Editing a minibinder against Cas2

The target was the CRISPR-associated endoribonuclease Cas2 from Pseudomonadota.

Target sequence: MLIVICYDVSDDKRRLRVSDELENFGVRVQYSVFECHLDEAQFDDLHERLTGLIDDTVDKLRFYRLCGKDQAAVLIDGTGKLSQDWDYFVV

Starting binder: QRIYKLSPEQAVRFVIKYVKDLEALELALDNVIELLQRGYEFIKVEEDNKVYLYIYKDGELVPVMEVIFDGNNYKVRWIYKLN

All structures and binding effects here were predicted by a model, and none were measured experimentally.

Round 1 made the binder edits Y4F, E26T, L27R and I33V, for a predicted gain. On helix 2, E26 had formed salt bridges with target K60 and R62. T26 gave those up but kept its packing against target C6 and R62 and its backbone hydrogen bond to target Y64. The pose shifted, and where I33 had touched only target Y64, the smaller V33 also reached target A72, A73 and V74, suggesting a closer fit. Binder F4 and R27 made no lasting contact. This design became the reference, the running best on which further edits were made and judged.

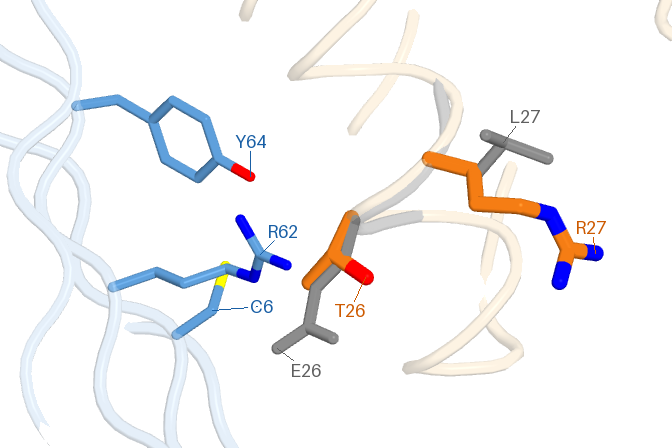
E26T and L27R near target C6, R62 and Y64, with the old binder overlaid on the new pose, old side chains gray, new ones orange and target residues blue. These views use one predicted model apiece and draw its polar contacts as dashes; the text follows the consensus of the predictions, so the two can differ.

Round 2 tried E9Q, L29T, V33I and Q37E, and the model rated the result far less likely to bind. Binder I33 lost target A72, A73 and V74, and E37 lacked the hydrogen bond from Q37 to the target A72 backbone. Both lay against target F89 instead. T29 stayed on target Y64, while Q9 traded target L2 for V91. Letting go of the patch around target A72 was a plausible cause.

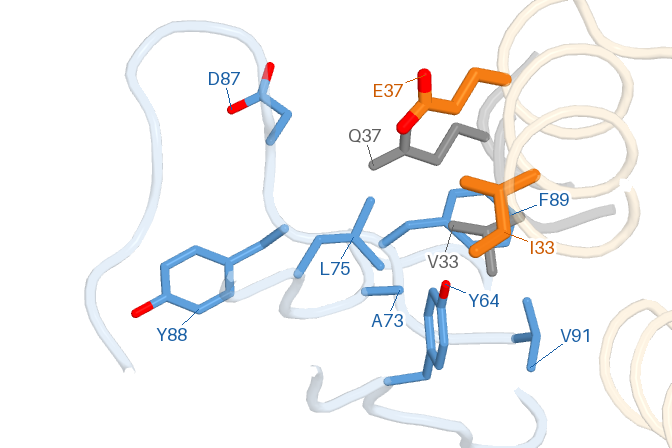
V33I and Q37E with target residues including Y64, A73 and F89.

Round 3 combined P8E, E9K, V12L and L22R, giving a large predicted loss. The model could not place this binder reliably. In the reference, binder E9 and V12 had rested on target L66, and L22 on target D8 and S32. New charges or extra bulk may have fitted these spots poorly, but no edit could be singled out.

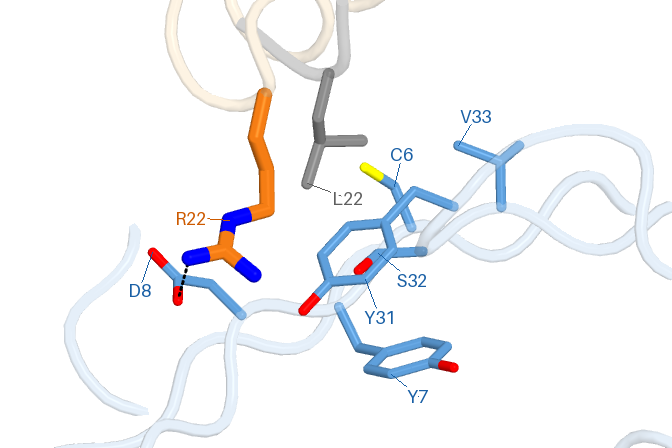
L22R with target residues including C6, D8 and S32.

Round 4, with K20Q, L25E and Q37N, also brought a large predicted loss. Binder N37 kept the hydrogen bond to target A72, while Q20 only grazed target Q30, where K20 had packed. L25 had sat loosely by target C6, Q30 and V33, and E25 hydrogen bonded to that glutamine. Putting a charge in this partly nonpolar spot may have cost more than the bond repaid.

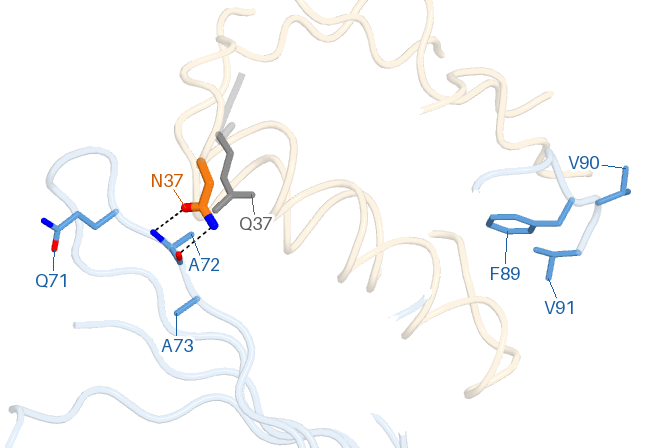
Q37N with target residues including Q71, A72 and A73.

Round 5 introduced P8S, E9Q and V12A, leaving the design about as likely to bind, by the model. Binder S8 and Q9 hydrogen bonded to the backbone of target G68 and L66 respectively, and A12 touched target L66 as valine had. Binder V33 lost target V74, perhaps offsetting the new bonds. The edits were not kept.

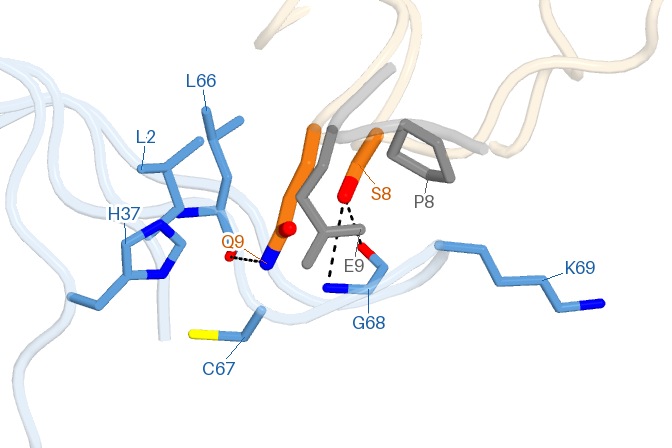
E9Q and P8S with target residues including L2, L66 and G68.

Round 6 tested P8S, Q10E, V12A and K75R, with essentially no predicted change. Binder P8 had only brushed target L66, whereas S8 lay against target G68 and hydrogen bonded to the target K69 backbone. A12 again held target L66, and binder positions 10 and 75 had no stable contact before or after. The round 1 design remained the reference.

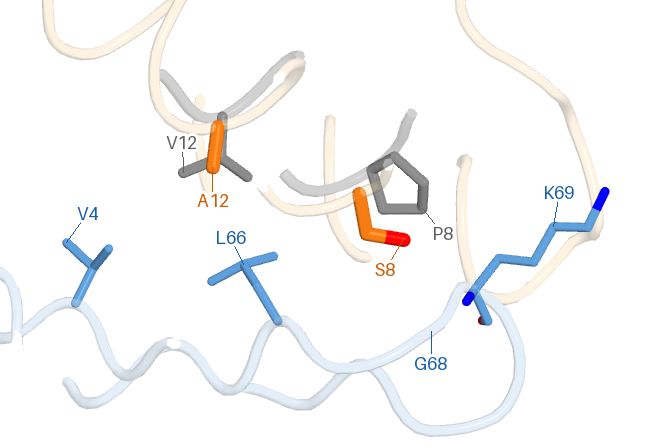
P8S and V12A beside target V4, L66, G68 and K69.

Round 7 made K5R, V12A and A28V, and this design was more likely to bind, by the model. Binder A28 had lacked a steady partner, but V28 reached the ring of target F89. A12 kept target L66, and position 5 stayed off the interface. Elsewhere, binder P8 settled onto target L66 and C67, and binder L25 onto target V33. Since V12A had appeared in two neutral sets, the added hydrophobic contact at 28 was the likelier explanation, though it was not isolated. All three edits went into the new reference.

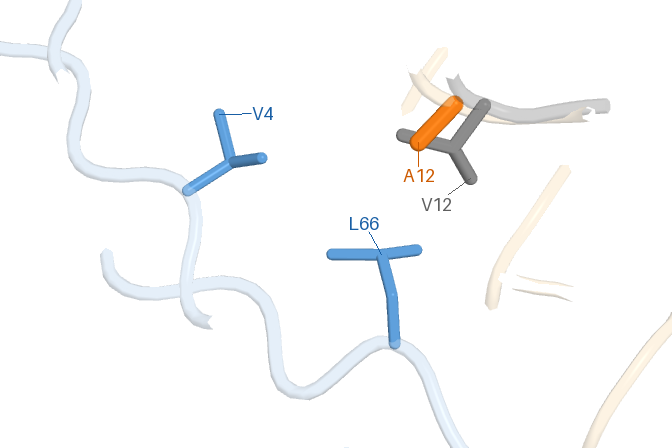
V12A beside target V4 and L66.

Round 8 tried I16F, V28Q and L29K. The predicted loss was large, and no dependable pose emerged. Binder I16 had packed against target V4, V29 and Q30, binder V28 against target F89, and binder L29 against target Y64. Enlarging the first while making the others polar or charged probably disrupted this largely hydrophobic face.

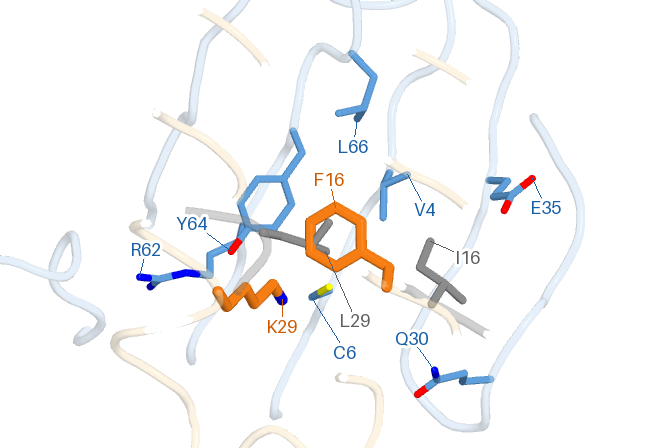
I16F and L29K overlaid on the reference pose, near target V4, Q30 and Y64.

Round 9 brought E9G, L29F and N31L, which made the design less likely to bind, by the model. G9 lost the packing and backbone hydrogen bond that E9 had made with target L2. Yet F29 spread from target Y64 to target V4 and L66, L31 firmed up a faint contact with target W86, and binder D30 and L36 gained contacts too. The contacts did not readily explain the loss, although glycine may have destabilized helix 1.

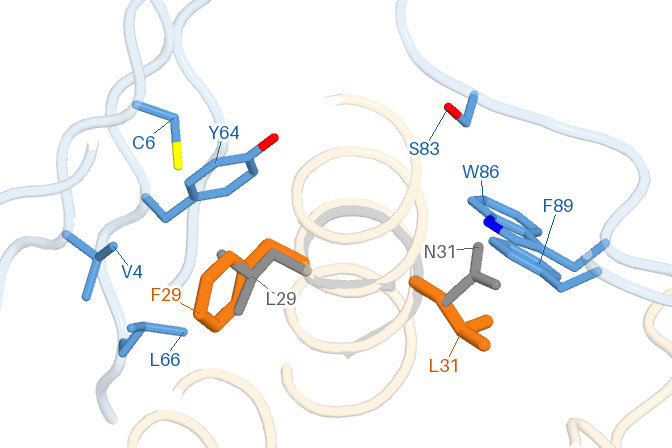
L29F and N31L with target residues including V4, Y64, L66 and W86.

Round 10 combined D30I, G39A, V76N and N83G for a large predicted loss, with no trustworthy placement of the binder. D30 had made a salt bridge to target R62 and hydrogen bonds to target Y64 and the S83 backbone, which an isoleucine side chain cannot supply. Binder V76 had paired backbones with target V91, and asparagine suits a strand less well. Either edit could have mattered, while binder G39 and N83 had been marginal to the interface.

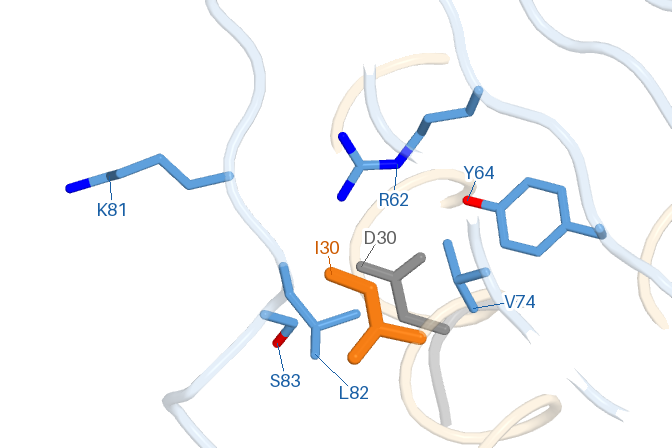
D30I overlaid on the reference pose, near target R62, Y64 and S83.

Round 11 tested E9M, R13E and Q37M, and binding became far less likely, by the model. Binder R13 had formed a salt bridge with target E35 and a hydrogen bond with target H37. E13 instead put a negative charge beside that glutamate, so repulsion probably contributed. M9 and M37 still packed but lost the hydrogen bonds to the backbone of target L2 and A72. The pose shifted as well, and binder L25 and L82 lost their packing.

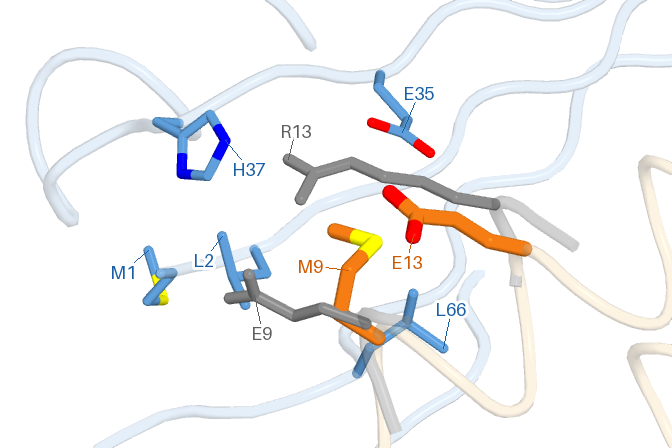
E9M and R13E with target residues including L2, E35 and H37.

Round 12 made D30M, R77Q, I79Y and K81R, and a large predicted loss followed. Binder M30 touched target V74 and L82 but made none of the aspartate's polar links. Q77 lay on target Y88 where R77 had used target V90, and position 79 stayed peripheral. A new salt bridge from binder R81 to target D87 did not rescue the set.

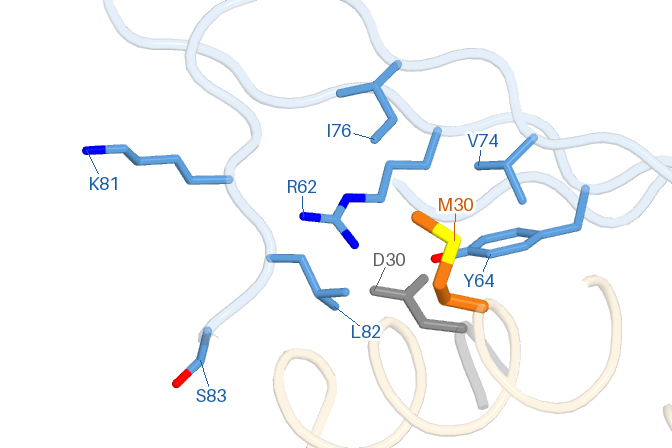
D30M with target residues including R62, Y64, V74 and L82.

Round 13 tried D30I, R77F, Y80A and K81L, which the model also found far less likely to bind. Binder I30 merely rested on target Y64. F77 loosened the contact with target V90, A80 touched target D87, and L81 hardly engaged. Binder P8, L22 and L25 also lost packing. All three sets that removed D30 had now fared badly, pointing to its polar network, though each carried other edits.

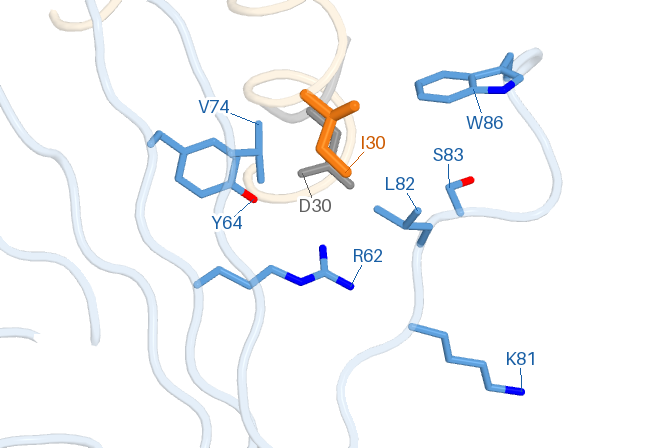
D30I with target residues including R62, Y64 and S83.

Round 14 introduced R13N, I16N, V19N and W78S. The result was a large predicted loss and an uncertain pose. These edits removed the charge facing target E35 and the hydrophobic side chains that had covered target V4, V29, V91 and F89. Small polar residues presumably could not replace them, although the blame could not be apportioned.

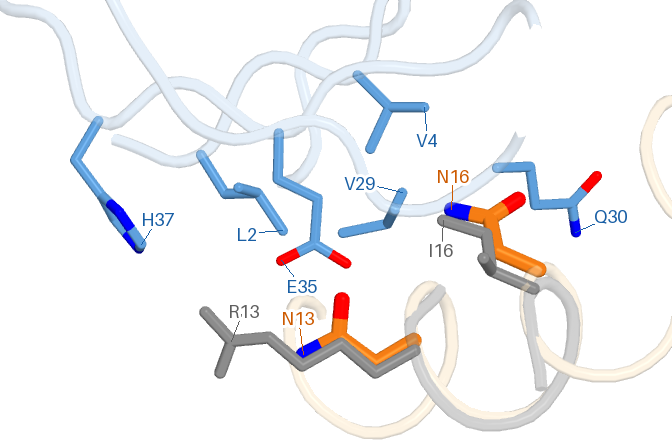
I16N and R13N overlaid on the reference pose, near target V4, V29, Q30 and E35.

Round 15, with P8S, Y56E, L82I and N83Q, left predicted binding about level. Binder S8 exchanged proline's packing for a hydrogen bond to the target C67 backbone. I82 still touched target W86 but lost the backbone pairing, and E56 and Q83 had no steady partner. Binder G39 and E41 gained polar links to target K69, while binder V33 left target Y64. These trades may have cancelled out, and the reference stayed.

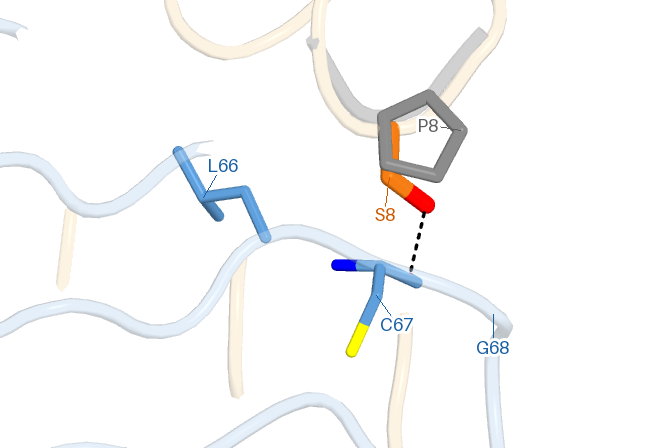
P8S beside target L66, C67 and G68.

Round 16 tested I16Y, L25I and K81R, and the design was about equally likely to bind, by the model. Binder Y16 kept the isoleucine's contacts and added a hydrogen bond to target E35. I25 packed on target Q30 in place of target V33, binder R81 formed a salt bridge with target D87, and binder V19 lost its hydrogen bond to target Q30. The tolerated tyrosine suggested that bulk at 16 had not been the main problem in round 8. These edits were not kept.

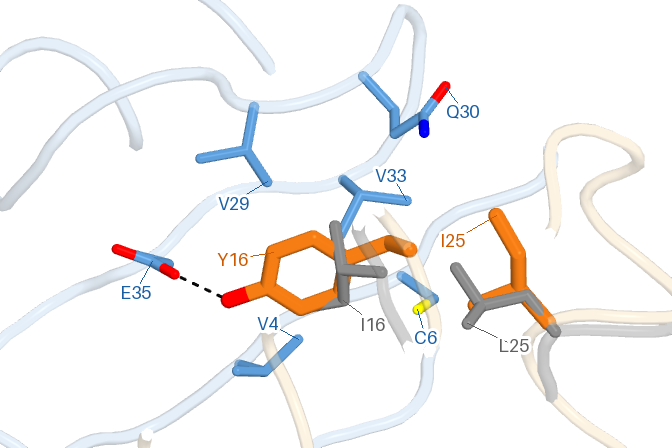
I16Y and L25I with target residues including V4, Q30, V33 and E35.

The best design overall came from round 7 and carried Y4F, K5R, V12A, E26T, L27R, A28V and I33V. By the model, it was far more likely to bind than the start, and its interface was predicted with confidence.

Final binder: QRIFRLSPEQAARFVIKYVKDLEALTRVLDNVVELLQRGYEFIKVEEDNKVYLYIYKDGELVPVMEVIFDGNNYKVRWIYKLN

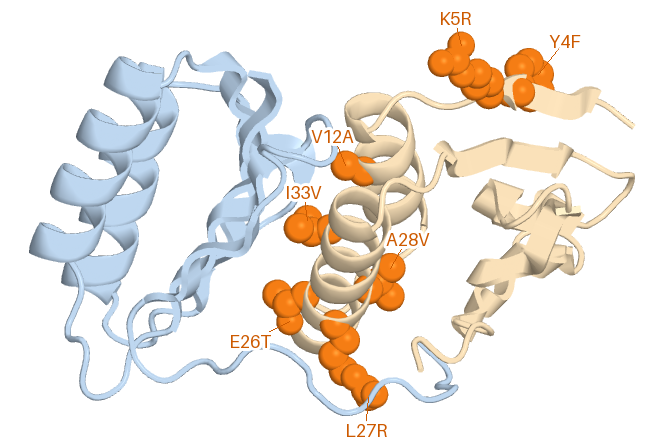
The final complex, with the target pale blue, the binder pale orange and side chains that differ from the start as orange spheres.

For this target, the predictions favored a hydrophobic face built from modestly sized side chains. Binder P8 and A12 covered target L66, and I16 covered target V4 and V29, with tyrosine tolerated there. On helix 2, binder L22 met target C6, L25 met target V33, V28 met target F89 and L29 met target Y64, while binder V33 fitted against target A72 to V74. Binder V76, W78 and L82 extended the interface by pairing backbones with target V91, F89 and W86.

Around that face, the predictions favored matched polar partners: binder D30 for target R62, Y64 and S83, binder R13 for target E35, and binder Q37 for the target A72 backbone. Threonine sufficed at binder position 26, and binder R27 ended up paired with target D85. Since edits always came in groups, the things to avoid were inferences: a hydrophobic residue at binder position 30, an acid at 13, glycine in helix 1, and polar or charged replacements at 22, 25, 28 or 29. Extra contacts alone did not ensure a predicted gain.